The target is a Rieske 2Fe-2S domain-containing protein from Actinomycetota.

Target sequence: MAQKHASVDASADVKWVAATTLDELWEGEILDVEVEGEPVLLAHLPGGELHAYQGICPHQEILLADGDWNEDRGVLLCAGHNWEFDLRKGAGINPTGCLYRYPVRAEGDSVQVGIPQDGGRHYNRWPAT

Starting minibinder sequence: SNFVEELLKEAEELAEKYPDEFGGEKLKKNLNKYKKIKEKYDEVEAKADEGDEELEIELIMLENQLYAVEMHIYRIVKKIKKRLAAGAASASN

Predicted complex (target, then binder):
Amino acid sequence: MAQKHASVDASADVKWVAATTLDELWEGEILDVEVEGEPVLLAHLPGGELHAYQGICPHQEILLADGDWNEDRGVLLCAGHNWEFDLRKGAGINPTGCLYRYPVRAEGDSVQVGIPQDGGRHYNRWPAT
Amino acid sequence: SNFVEELLKEAEELAEKYPDEFGGEKLKKNLNKYKKIKEKYDEVEAKADEGDEELEIELIMLENQLYAVEMHIYRIVKKIKKRLAAGAASASN
Repeated sequence: MAQKHASVDASADVKWVAATTLDELWEGEILDVEVEGEPVLLAHLPGGELHAYQGICPHQEILLADGDWNEDRGVLLCAGHNWEFDLRKGAGINPTGCLYRYPVRAEGDSVQVGIPQDGGRHYNRWPAT
Repeated sequence: SNFVEELLKEAEELAEKYPDEFGGEKLKKNLNKYKKIKEKYDEVEAKADEGDEELEIELIMLENQLYAVEMHIYRIVKKIKKRLAAGAASASN
């Protein structure tokens, strides 16, 4: 499936955790949240799509949410070294790479993130160059 | 900076005026987040006068967090003001 860019299988056992609300995460916004000790980047894209990614820039250990967010393009620019991320696809543009994606859903006003129950660490992965 | 001071003042006024509607609670929550990060920043800054590289790195990270919250507050304020302008145009029919 085209939306599976990360290591989490949609059929895997996940713990659904309330991370925020739609009153907190308006359409067009991104938000950093901590979910079960994990830094998560939430994106509520124009058009209503919800996405959840591992929130730490793979280049430097800073929050992706601290970057320059262009909601019209769906592109996040990391403040450190101008790394670009396509939050519609969960992918690096320059350089290319893959954001770790968490399952995410809205249940009424609650925005919930699915945390894998595999005991592993979940980080954004970048191919060796 | 004068811009950030004016933004925070306006945000506090809007949060008081619209605490449960149009995003006032969201704004108050982000204002509280700003204050907590600012307190931590000031605490670390006082220690960083010792020339500690780890504290200097922490200050940079806290500055990024402050910037992110400031931008969040700015976007919320913009959306609240856009909503208010739309309501005023409707009421002036």

All structures and binding outcomes here are computed predictions, with no affinity measurements behind them.

## Round 1: Q65I

How would Q65I, in the binder's third helix, change the interaction with the target?

Result: It is predicted to strengthen it. Q65 only grazes target D66, whereas I65 packs against both D66 and A79. A branched hydrocarbon side chain probably fits the alanine and the nonpolar part of the aspartate better than a polar amide does. This design becomes the baseline.

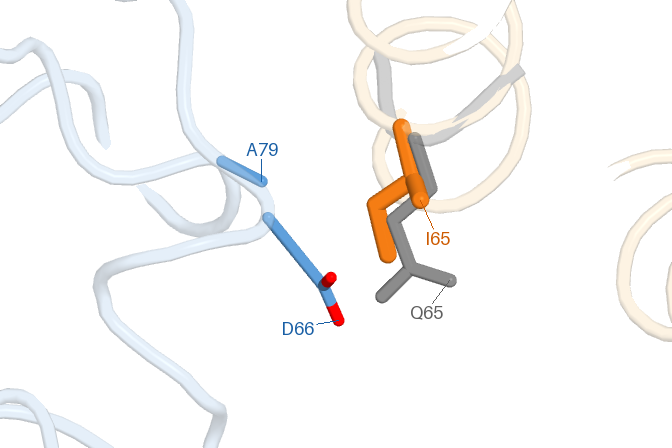
Q65I beside target D66 and A79, with the old side chain gray, the new one orange and target residues blue. Here and below, any dashes link polar atoms that lie close in one sampled model; only those that persist from model to model count as bonds in the text.

## Round 2: F22V, M61V, I65K

Would F22V in a binder loop, with M61V and I65K in helix 3, disrupt binding?

Result: Yes, predicted binding weakens, so the baseline stays. F22 rests against target W26, which the smaller valine hardly reaches. V61 loses the methionine's packing on target I62 and G80. K65 trades packing on target D66 and A79 for a salt bridge to E34.

The binder also shifts. Its N30, A68 and M71 pick up contacts with target E24, D32 and D66, respectively, but the K29 and K33 salt bridges and the N64 hydrogen bond break. The gains apparently fail to cover the losses.

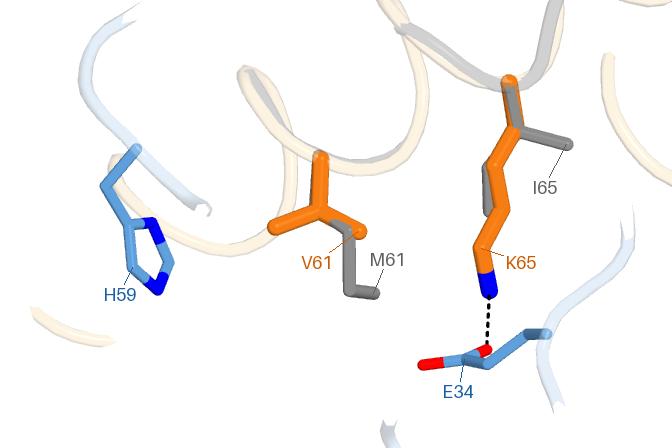
I65K and M61V, with target E34 and H59.

## Round 3: F22K, K33R, M61S

Judge the variant with F22K in the loop, K33R in helix 2 and M61S in helix 3: does binding drop?

Result: Yes, it drops sharply in the prediction, and no reliable bound arrangement emerges. In the baseline, F22 and M61 pack on the target and K33 pairs with target D66. Arginine keeps that positive charge, so losing the hydrophobic side chains is the likelier cause, though the swaps are not tested separately. None is kept.

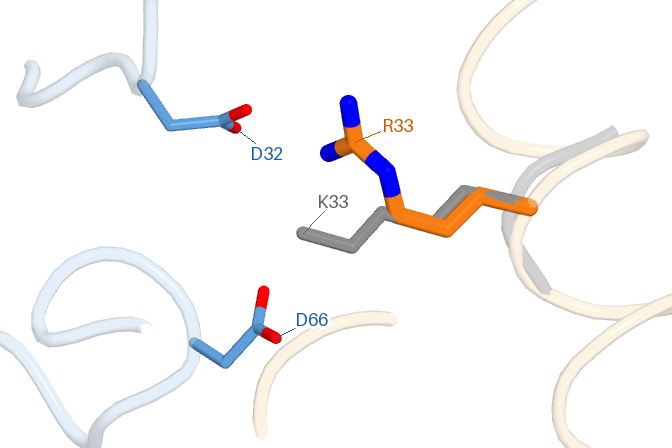
K33R near target D32 and D66.

## Round 4: E25R, K26Y, I65R

Would a variant with E25R and K26Y in helix 2, plus I65R, be preferred for engaging the target?

Result: No, the baseline is predicted to bind far better and remains. The variant cannot be placed with confidence. Binder E25 has no lasting contact to lose, but K26 hydrogen-bonds to the backbone of target E24, lies against W26 and forms a salt bridge with E29. Tyrosine cannot supply that charge, and R65 replaces the isoleucine that helped in round 1. Either could contribute.

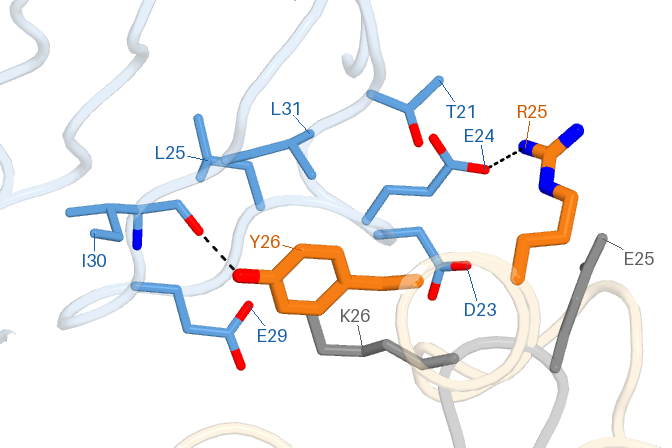
K26Y and E25R, with target residues including E24 and E29.

## Round 5: F22M, N64A, Y67R, I76M

Suppose F22M were introduced with N64A, Y67R and I76M in helix 3. What would happen to binding?

Result: It would probably weaken greatly, and the model finds no convincing complex. Binder N64 packs on target A79 and hydrogen-bonds to its backbone, a bond that alanine's side chain cannot make. F22 and I76 both rest on target W26, and flexible methionines may fit it less well. Y67 only brushes target D68. The cause cannot be narrowed to one swap, and all are discarded.

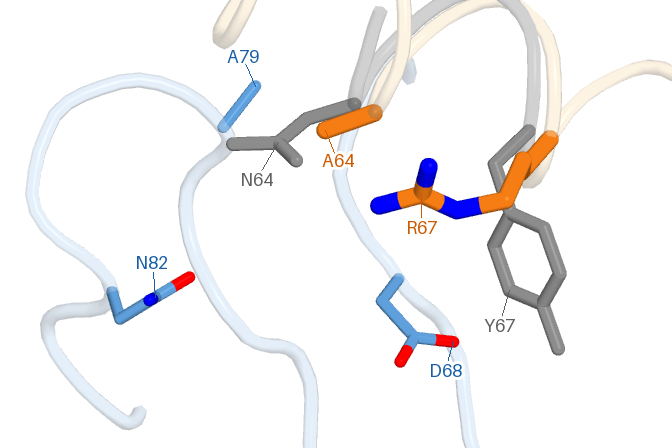
N64A and Y67R, with target D68, A79 and N82.

## Round 6: E25H, K26R, K33R, A68I

How would E25H, K26R and K33R in helix 2, with A68I in helix 3, change the interaction?

Result: They are predicted to weaken it severely, leaving no trustworthy placement. The arginines preserve the charges that pair with target E29 and D66, so keeping those charges is not enough in this combination. Binder A68 lies just against target D66, G67 and D68, where isoleucine might be crowded. The baseline is unchanged.

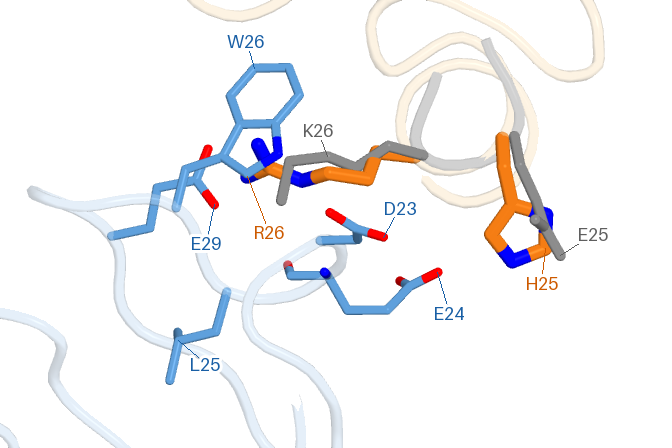
K26R and E25H beside target D23, E24, L25, W26 and E29.

## Round 7: K29H

Would K29H, in the binder's second helix, disrupt binding?

Result: Yes, modelled binding is weaker, and the lysine stays. K29 forms a salt bridge with target E24, while H29 holds no stable contact. Histidine is shorter and mostly uncharged at neutral pH, which likely explains the loss. A new salt bridge from binder K79 to target E71 does not compensate.

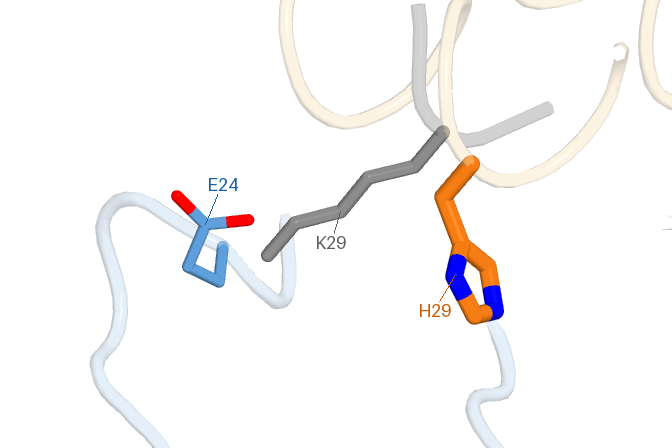
K29H near target E24.

## Round 8: K79R, R83K

Judge the variant with K79R and R83K, late in helix 3: does binding drop?

Result: No, predicted binding climbs, making this the new baseline. K79 packs on target W26 and pairs with E29. R79 keeps the packing but exchanges the salt bridge for a hydrogen bond to the backbone of target E27. K83 lightly touches W26, where R83 had no persistent contact, and binder H72 gains a hydrogen bond to target E29. Arginine's flat, donor-rich tip may suit this loop, but the credit belongs to the pair.

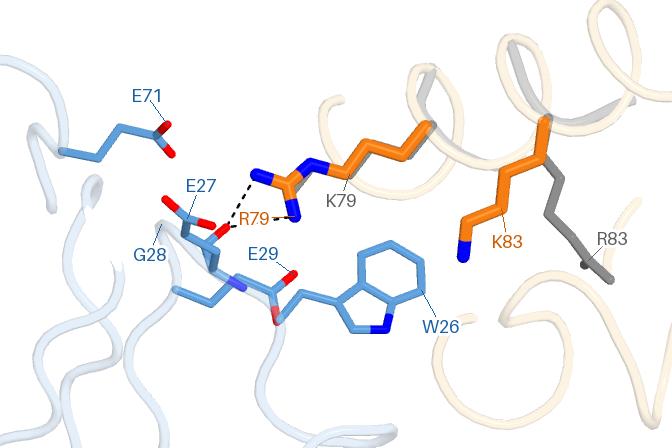
K79R and R83K, with target W26, E27, G28, E29 and E71.

## Round 9: I65Y, R79Y

Would I65Y with R79Y, both in helix 3, be preferred for engaging the target?

Result: No, the baseline is expected to bind much better and is retained. The variant has no dependable bound structure. Tyrosine may be too bulky where I65 meets target D66. At binder position 79, it removes the positive charge and may not reproduce the hydrogen bond to target E27.

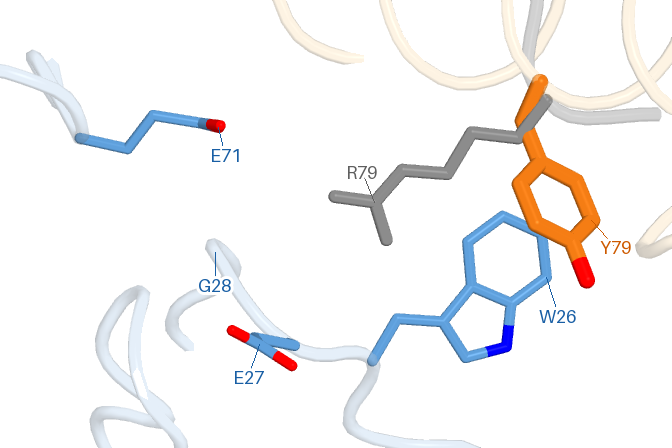
R79Y beside target W26, E27, G28 and E71.

## Round 10: K26L, N64M, A68L

Suppose K26L in helix 2 were introduced with N64M and A68L in helix 3. What would happen to binding?

Result: It would likely fall steeply, as no credible complex is predicted. These hydrophobic side chains cannot make K26's polar contacts with target E24 and E29, or N64's hydrogen bond to target A79. L68 also adds bulk near target D66 to D68. Any of these could matter, and none carries forward.

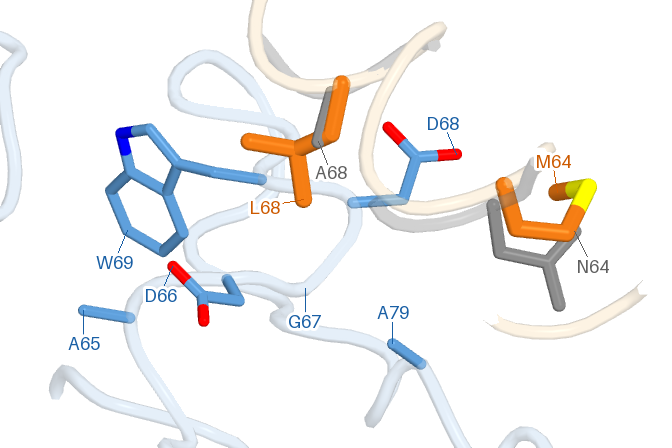
A68L and N64M, with target residues including D66, G67, D68 and A79.

## Round 11: K40E, I57D, K82A

How would K40E in helix 2, with I57D and K82A in helix 3, change the interaction?

Result: They are predicted to strengthen it, and all join the baseline. None of these positions steadily touches the target before or after. Binder M61 gains packing on target A79, which hints at an indirect adjustment, but the contacts give no clear explanation.

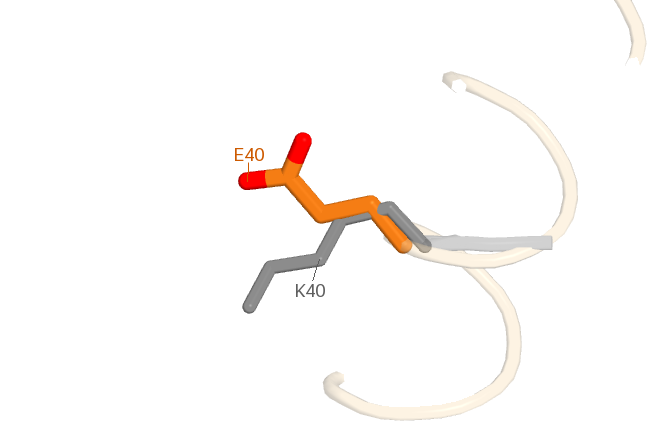
K40E, with no target residue near enough to draw.

## Round 12: E6R, E56L, V69T

Would E6R in helix 1, with E56L and V69T in helix 3, disrupt binding?

Result: No, predicted binding looks undisturbed. Neither the old nor the new side chains hold a contact with the target. Binder K26 adds packing on target E24 without evident benefit, so the baseline stands.

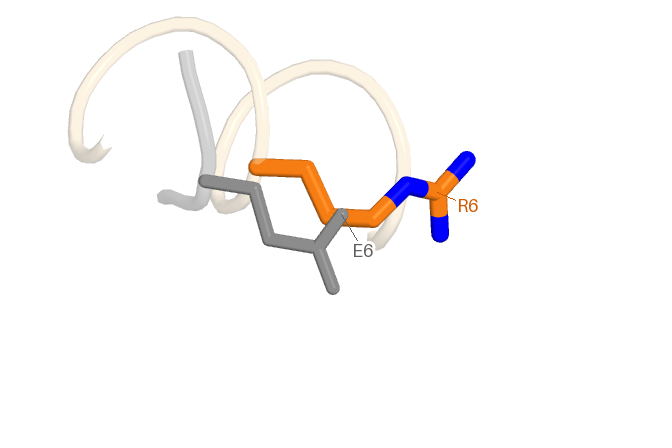
E6R, with no target residue close by.

## Round 13: E25A, K38M, L84I, G87A

Judge the variant with E25A and K38M in helix 2 and L84I and G87A in helix 3: does binding drop?

Result: No, it rises in the model, and this becomes the baseline. Binder E25 sits near target E24, so alanine plausibly relieves repulsion between like charges. The other positions stay off the interface, though alanine favors a helix more than glycine does. Binder K83 now packs on target W26. No swap's share is isolated.

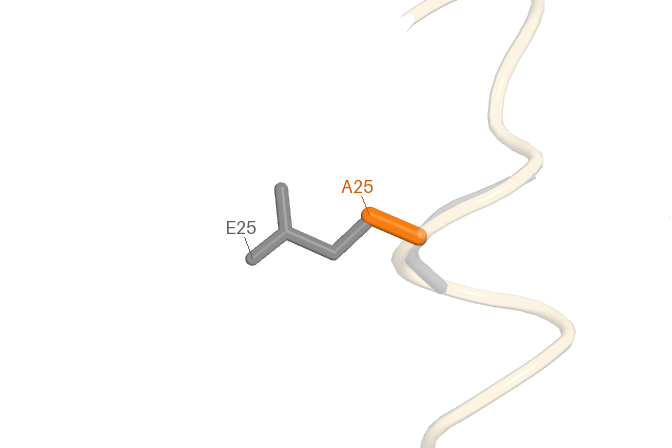
E25A, with no target residue within drawing range.

## Round 14: D49T

Would D49T, in helix 2, be preferred for engaging the target?

Result: No, neither design is predicted to bind better. Aspartate and threonine both lack a steady target contact here, so the charge probably matters little. D49 stays.

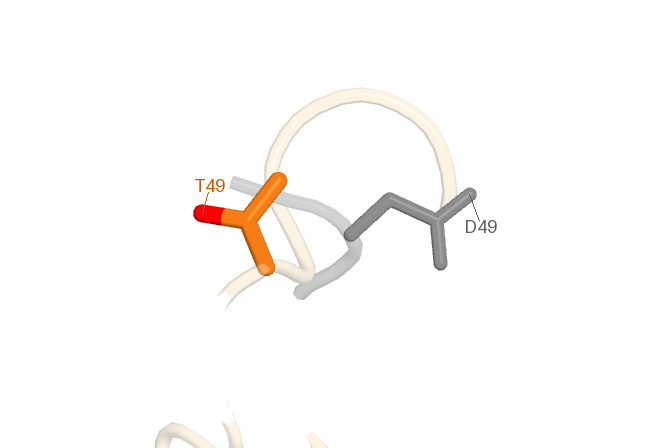
D49T, with no target residue nearby.

## Round 15: I37V

Suppose I37V were introduced into helix 2. What would happen to binding?

Result: Probably little change, according to the prediction. The swap trims a methyl group from a side chain that does not engage the target. The baseline keeps I37.

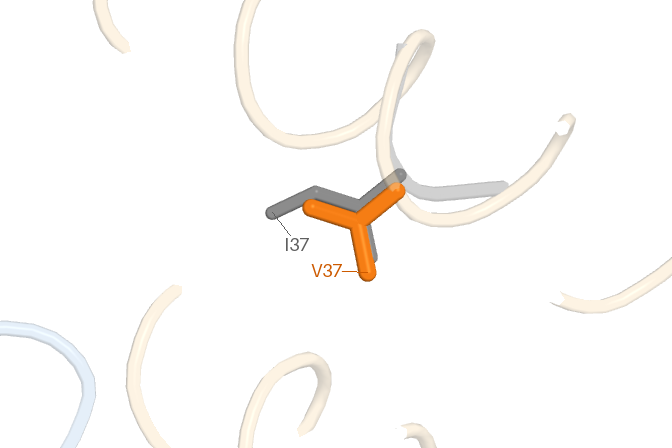
I37V, with no target residue close enough to show.

## Round 16: E50P, I76V

How would E50P in helix 2, with I76V in helix 3, change the interaction?

Result: Predicted binding likely wouldn't change. Binder position 50 stays clear of the target. V76 packs on target W26 as I76 does, suggesting that a slightly smaller branched side chain suffices. Binder H72 gains packing on target E29, but the swaps are not adopted.

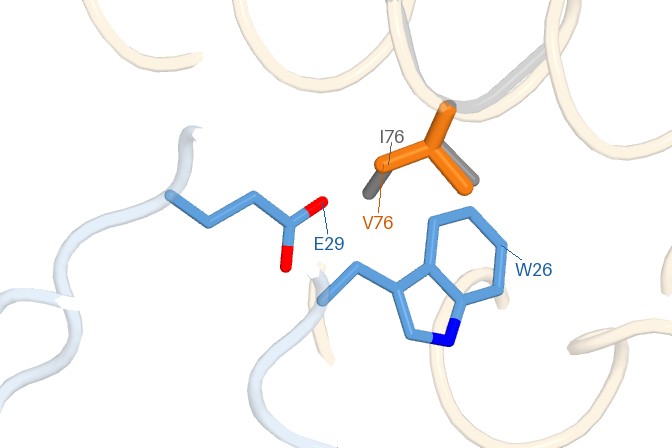
I76V beside target W26 and E29.

## Round 17: K26A, Y67F

Would K26A in helix 2, with Y67F in helix 3, disrupt binding?

Result: Yes, predicted binding is badly disrupted, and the baseline holds. A26 packs on target E29 but loses the salt bridge, the hydrogen bond to E24 and the packing on W26. Binder I76 also loses W26. F67 gives up only a glancing contact with target D68, so K26A is the likelier cause, though it is not tested alone.

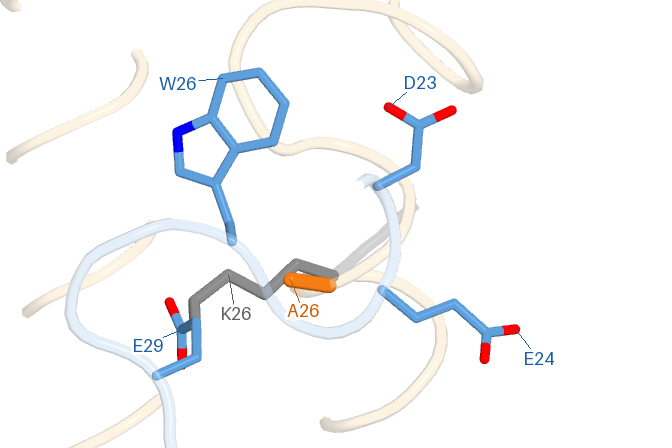
K26A, with target D23, E24, W26 and E29.

## What the target favors

The best design comes from round 13 and carries the swaps of rounds 1, 8, 11 and 13. It is predicted to bind far better than the start, with a confidently modelled interface.

Final sequence: SNFVEELLKEAEELAEKYPDEFGGAKLKKNLNKYKKIMEEYDEVEAKADEGDEELEDELIMLENILYAVEMHIYRIVKRIKAKIAAAAASASN

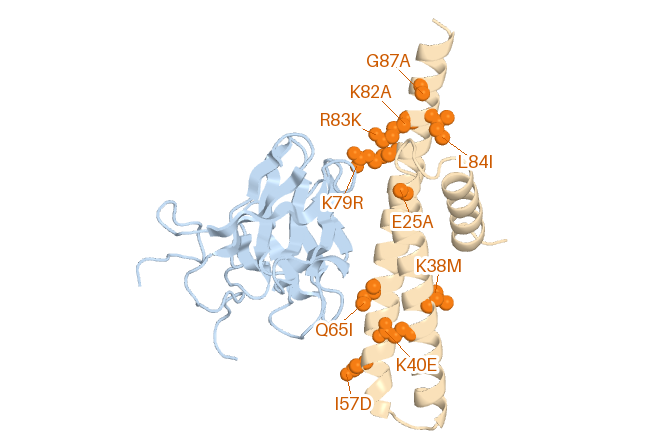
The final complex, with the target pale blue, the binder pale orange and side chains changed from the start as orange spheres.

The predictions favor lysines in binder helix 2 facing the target's acidic residues: K26 to E29, K29 to E24, and K33 to D32 and D66. K26 also engages the target's E24 backbone and W26, and every variant that replaces it fares far worse, though always alongside other swaps.

Around target W26, they favor a branched hydrophobic residue at binder position 76, with the long side chains of R79 and K83. Binder R79 and H72 add hydrogen bonds to the target's E27 backbone and to E29, respectively. At the patch formed by target I62, D66 and A79, they favor hydrophobic M61 and I65 on the binder, with N64 bonding to the A79 backbone.

More tentatively, since the evidence comes from combined swaps, the predictions argue against replacing binder F22, shortening M61, enlarging A68, putting a charged or aromatic residue at position 65, or leaving an acidic side chain beside target E24.